# Tuning a minibinder against an ArnR1-like winged helix domain

The target is an ArnR1-like winged helix-turn-helix domain-containing protein from Methanococcus voltae.

Target sequence: MNKSKIYKMISKEDFELLEDYTIFYKLLDDISYYKLLNNMYELDDYLSNSEISRYVLNNRLKTDMINTLLTLELINYKTHNKSIFSNKTSYKLSDFGKMVFEEYKKDKGYR

Starting binder: MSREERIREASRNYIEAARILLKSGIISKEEYQEFLEELAEILSKKPEIKDPEKFVKEIEELLNQ

Every structure and outcome here comes from computation, with nothing measured by experiment.

## 1. A17S

Binder Ala17, in helix 1, rests against target Phe24. After A17S, the binder is predicted to lose affinity relative to the running best, which is still the starting design.

The model cannot place this mutant reliably. A hydroxyl next to a hydrophobic surface needs a hydrogen-bond partner, and in this background it may not find one.

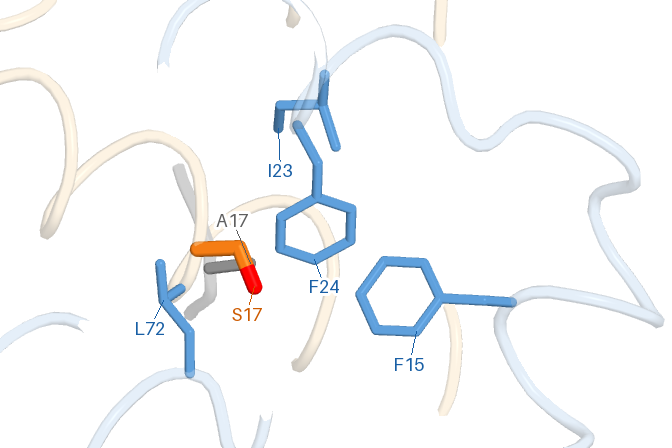
A17S near target Phe15, Ile23, Phe24 and Leu72, with the old side chain in gray, the new one in orange and target residues in blue. These views use one predicted model apiece and draw its polar contacts as dashes; the text follows the consensus of the predictions, so the two can differ.

## 2. I20H, I26V and E38G

Binder Ile20, in helix 1, lies against target Thr71 and Leu72, and the binder's loop residue Ile26 covers target Lys26, Leu27 and Tyr33. Binder Glu38, in helix 2, sits near the like charge of target Asp20. The combination is a predicted loss for binding.

No dependable pose emerges. Removing a repulsion may be outweighed by a more polar residue at 20, a shorter one at 26 or a helix-loosening glycine.

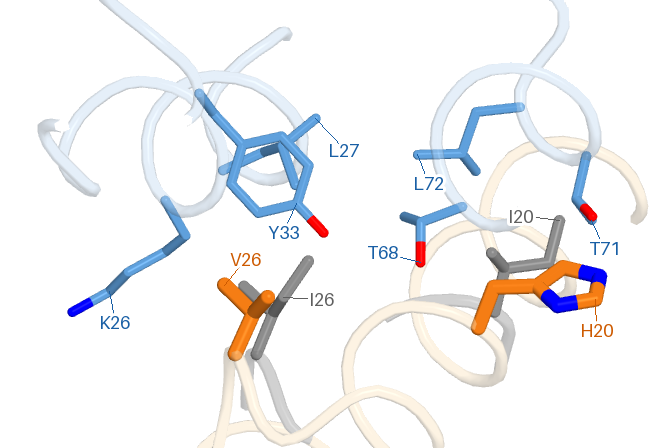
I26V and I20H with target Lys26, Leu27, Tyr33, Thr68, Thr71 and Leu72.

## 3. R12P, L39M and L43Q

Binder Arg12, in helix 1, has no lasting contact with the target. In binder helix 2, Leu39 presses on target Leu18 and Leu43 grazes it. In the prediction, these swaps seem to hurt binding.

The mutant's placement is uncertain. Proline is a natural suspect because it interrupts a helix's backbone hydrogen bonds, though either leucine swap could contribute.

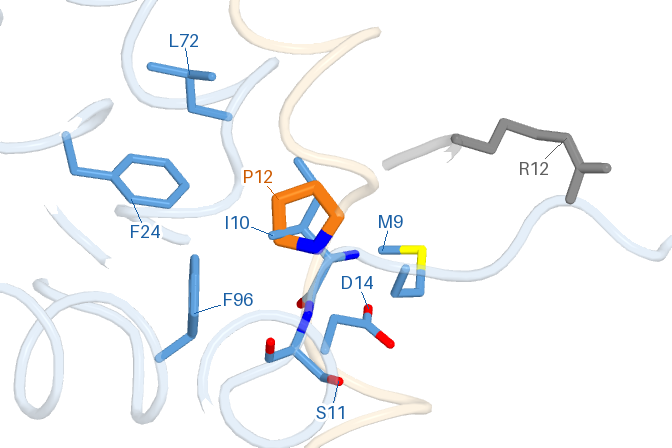
R12P, laid onto the earlier design's pose, with target residues including Ile10, Asp14 and Phe24.

## 4. A18M

Binder Ala18, in helix 1, only brushes target Ile23. After A18M, the binder is expected to roughly match the running best in affinity, and the swap is not kept.

The methionine now packs against target Ile23, and binder Tyr14 reaches target Asp20. However, binder Asn13 leaves target Ile10, and binder Lys46 loses its salt bridge to target Glu19. The gains and losses plausibly cancel.

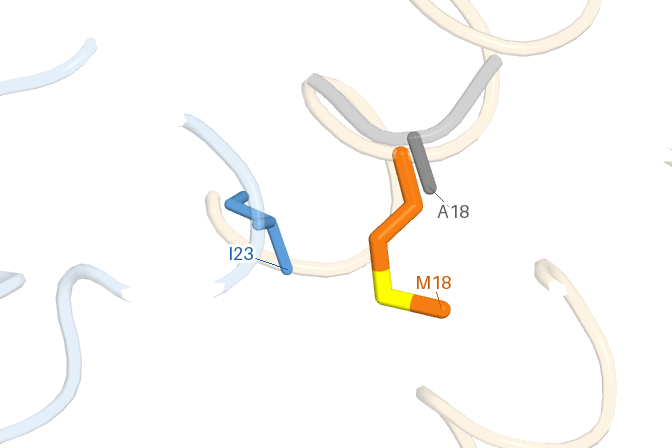
A18M beside target Ile23.

## 5. A10D, A17M and K46L

In binder helix 1, Ala10 nestles against target Asp14 and Leu18, and Ala17 against target Phe24. Binder Lys46, in a loop, hydrogen-bonds to the backbone of target Leu17 and forms a salt bridge with target Glu19. Together the swaps are a computed loss for binding.

With no trustworthy pose, each remains a suspect. Aspartate brings a negative charge toward target Asp14, methionine may crowd position 17, and leucine cannot make the lysine's polar bonds.

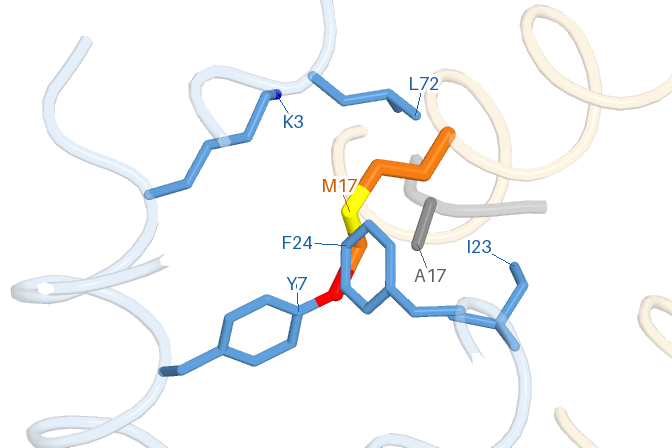
A17M with target Lys3, Tyr7, Ile23, Phe24 and Leu72.

## 6. Y14W

Binder Tyr14, in helix 1, sits among target Phe15, Leu18 and Ile23. As modelled, Y14W seems about neutral for binding, so the running best stands.

Tryptophan keeps these partners and adds target Asp20. The site appears to accept either aromatic ring without rewarding the larger one.

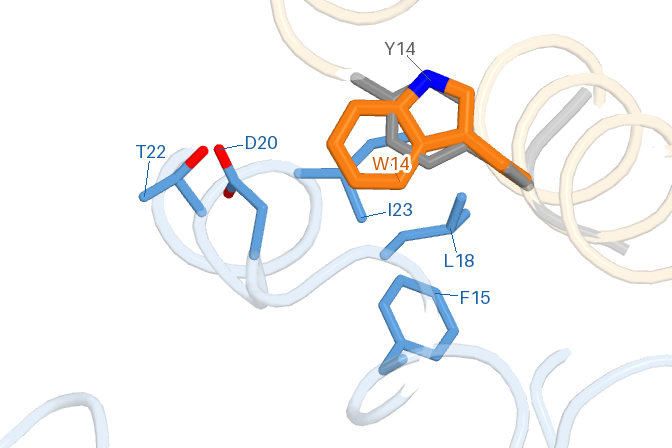
Y14W with target Phe15, Leu18, Asp20, Thr22 and Ile23.

## 7. R12V and L39W

Binder Arg12 makes no persistent target contact, while binder Leu39 leans on target Leu18. After both swaps, the binder shows lower predicted affinity than the running best.

The model settles on no convincing arrangement. Tryptophan may be too bulky here, and valine favors helices less than arginine does, but the effects cannot be separated.

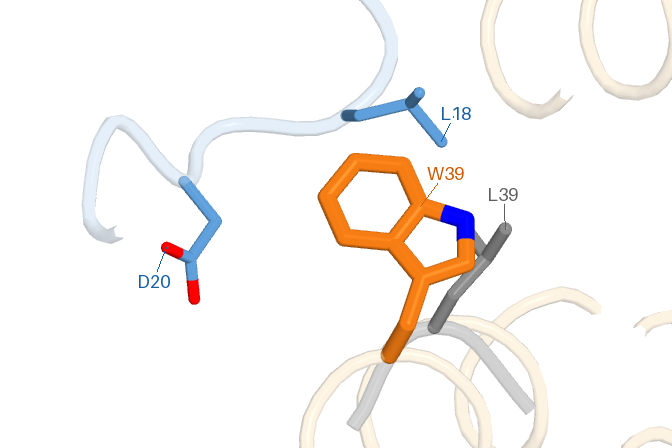
L39W near target Leu18 and Asp20.

## 8. L21F

Binder Leu21, in helix 1, fits against target Ile23 and Leu27. L21F is a large predicted loss for binding.

This swap alone leaves the mutant without a reliable pose. Both side chains are hydrophobic, so shape is the likely problem: a broad, rigid ring may not fit where a branched leucine does.

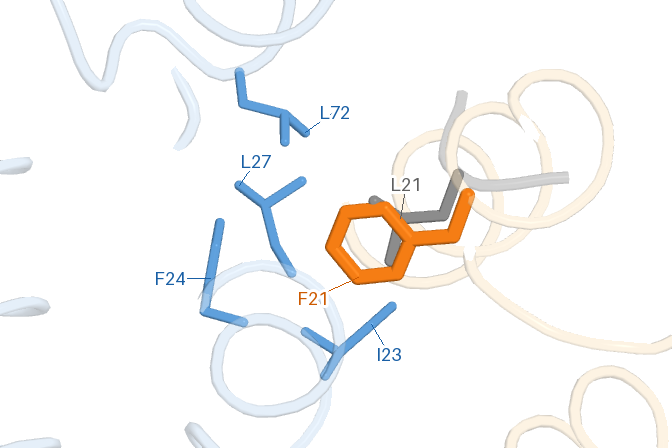
L21F with target Ile23, Phe24, Leu27 and Leu72.

## 9. E9L, F35M and K46N

Binder Glu9, in helix 1, lies against target Lys8 and forms a salt bridge with it. Binder Phe35, in helix 2, meets target Ile23 and Lys26, and binder Lys46 bonds to target Glu19 and the Leu17 backbone. The computed result is that the trio seems to hurt binding.

The new contacts are uncertain. Losing the ring at 35 or the long, charged side chain at 46 could matter, but no swap is isolated.

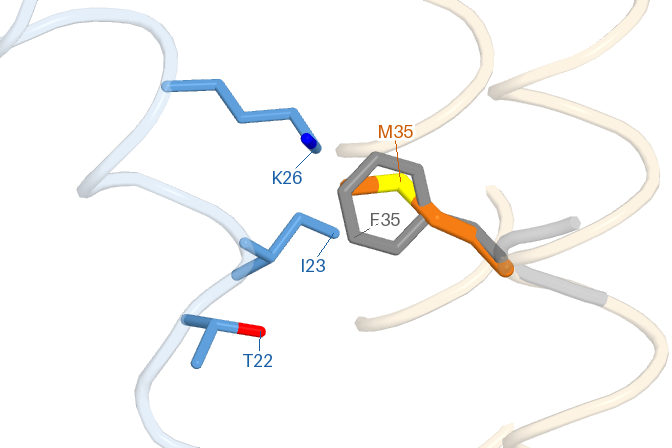
F35M with target Thr22, Ile23 and Lys26.

## 10. E9M

Here binder Glu9, the salt-bridge partner of target Lys8, changes alone. After E9M, the binder is predicted to gain affinity, and this mutant becomes the running best.

The new methionine has no stable target contact. Further along binder helix 1, Glu16 and Ile20 now touch target Met9, and Ala17 touches target Ile10. The benefit may be indirect, arising from how this target loop settles against the helix.

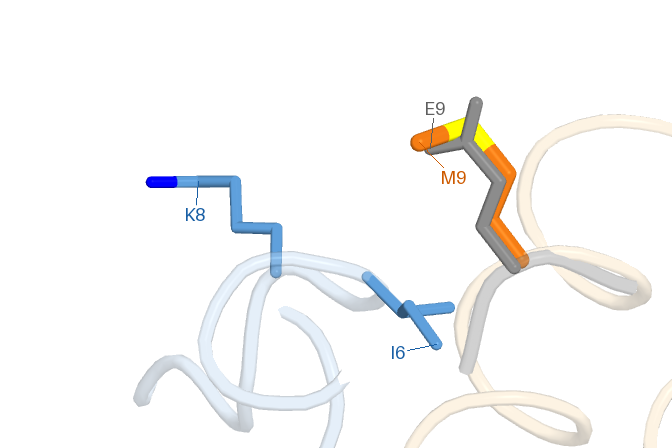
E9M near target Ile6 and Lys8.

## 11. A17S, S24N and E31Q

In the running best, binder Ala17 contacts target Ile10. Binder Ser24, in helix 1, hydrogen-bonds to target Thr68, and binder Glu31, in helix 2, forms a salt bridge with target Lys26. This set of swaps is an expected loss for binding.

Binder Ser17 lies against target Phe24 and binder Asn24 keeps the hydrogen bond, but binder Gln31 hardly reaches the lysine. Binder Arg6 picks up target Leu17, while binder Tyr14 leaves target Phe15 and binder Glu16 and Ile20 leave target Met9. The lost salt bridge and packing could both contribute.

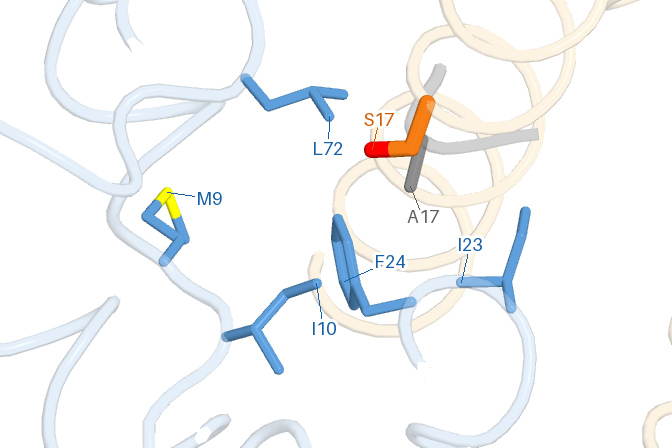
A17S with target Met9, Ile10, Ile23, Phe24 and Leu72.

## 12. I7V and I26Y

Binder Ile7, in helix 1, touches target Leu17, and binder Ile26 spans target Lys26, Leu27 and Tyr33. By prediction, the pair seems to hurt binding.

The valine still reaches target Leu17. The new tyrosine keeps target Leu27 and Tyr33 and hydrogen-bonds to the latter, but gives up target Lys26. The added bond may not repay that lost packing, though the smaller valine could also cost something.

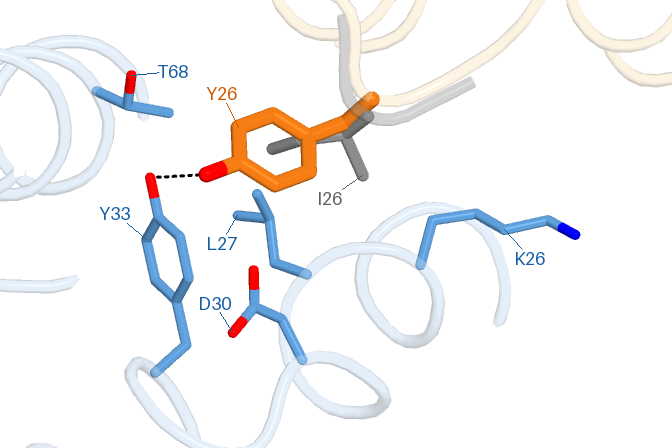
I26Y with target Lys26, Leu27, Asp30, Tyr33 and Thr68.

## 13. M1L, M9E and F35Y

Neither binder Met1, at the chain's start, nor binder Met9 holds on to the target, and M9E restores the original glutamate. Binder Phe35 rests on target Ile23 and Lys26. After these swaps, the binder shows a large gain in predicted affinity and becomes the running best.

Binder Tyr35 packs against target Ile23 and hydrogen-bonds to its backbone. Binder Leu1 makes no regular contact, and binder Glu9 only skims target Lys8. Binder Tyr14 trades target Phe15 for Ile10, binder Leu21 adds target Phe24, and binder Ser24 packs against target Thr68, while binder Glu16 loses target Met9.

A ring that both packs and hydrogen-bonds is an attractive explanation, but F35Y is never tested alone.

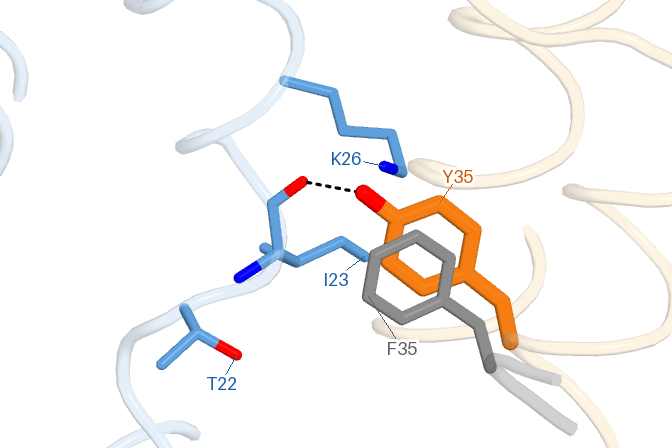
F35Y with target Thr22, Ile23 and Lys26.

## 14. E16L and A17S

In helix 1 of the running best, Glu16 has no consistent target partner, and Ala17 contacts target Phe24. The pair is a predicted gain for binding, and both swaps are carried forward.

Binder Leu16 lies against target Tyr7 and Met9. Binder Ser17 packs against target Ile10 and Phe24 and hydrogen-bonds to the Ile10 backbone.

A17S also appears in mutants 1 and 11, both predicted losses. Perhaps the leucine holds the target loop where serine can find its partner, or perhaps it supplies the whole gain itself.

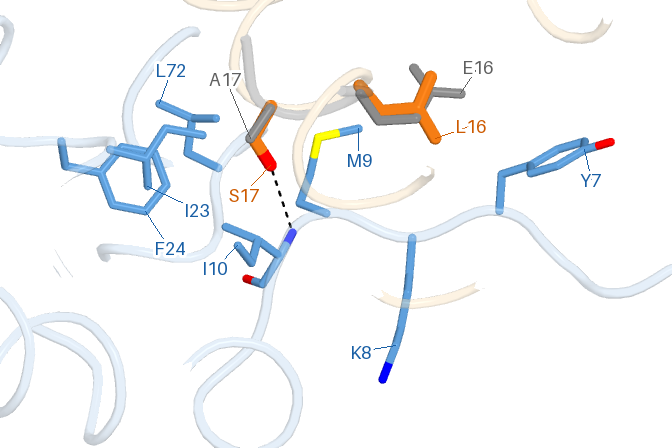
A17S and E16L with target residues including Tyr7, Met9, Ile10 and Phe24.

## 15. L21W

Binder Leu21 now sits against target Ile23, Phe24 and Leu27. In the model, L21W seems to hurt binding severely, and the running best stays.

No credible pose is found. Like phenylalanine before it, tryptophan is probably too large and rigid for this hydrophobic site.

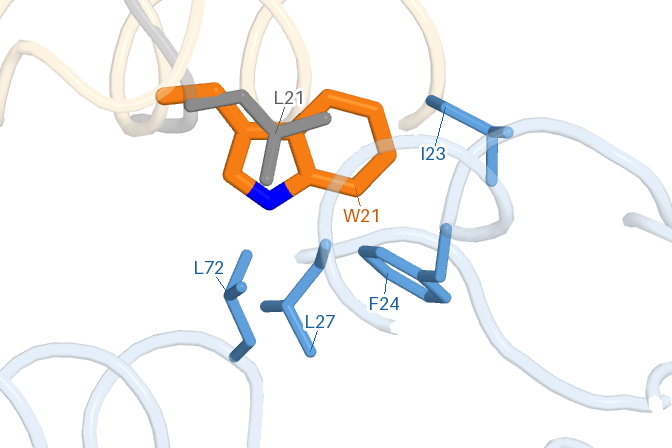
L21W, laid onto the earlier design's pose, with target Ile23, Phe24, Leu27 and Leu72.

## 16. L16F

Binder Leu16 contacts target Tyr7 and Met9. After L16F, the binder shows about the same computed affinity as the running best, so leucine stays.

Phenylalanine touches the same target residues. This site seems to have room for a ring but to gain nothing from it.

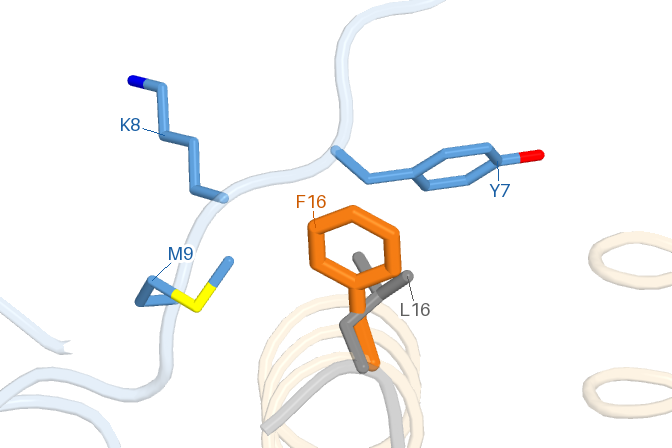
L16F with target Tyr7, Lys8 and Met9.

## The final design

The best design overall is mutant 14, which differs from the start by M1L, E16L, A17S and F35Y. Its interface is modelled with confidence, and it is predicted to bind far better than the starting design.

Final sequence: LSREERIREASRNYILSARILLKSGIISKEEYQEYLEELAEILSKKPEIKDPEKFVKEIEELLNQ

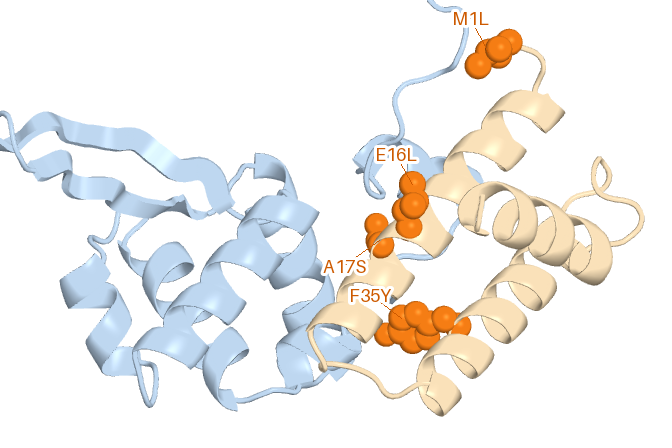
The whole final complex, with the target in pale blue, the binder in pale orange and side chains that differ from the start as orange spheres.

## What this target wants from a binder

The predictions favor hydrophobic side chains of closely matched size. The clearest case is binder Leu21, against target Ile23, Phe24 and Leu27. Binder Ile20 covers target Met9, Thr71 and Leu72, binder Ile26 covers target Lys26, Leu27 and Tyr33, and binder Ala10, Leu39 and Ile42 gather around target Leu18. Two binder positions are more forgiving: 14 takes tyrosine or tryptophan, and 16 takes leucine or phenylalanine against target Tyr7 and Met9.

The favored polar groups have specific partners. Binder Tyr35 and Ser17 bond to the target backbone at Ile23 and Ile10, though neither has a benefit shown in isolation. Binder Asn13 and Ser24 bond to target Asp14 and Thr68, while binder Glu31 and Lys46 pair with target Lys26 and Glu19. A salt bridge from binder position 9 appears dispensable.

Above all, the predictions argue against aromatic rings at binder position 21, and they warn that serine at 17 does not help in every background. On weaker evidence from combined swaps, they also discourage proline or glycine within the binder's helices, an acid at 10, extra bulk at 26 or 39, and removal of the charges at 31 and 46.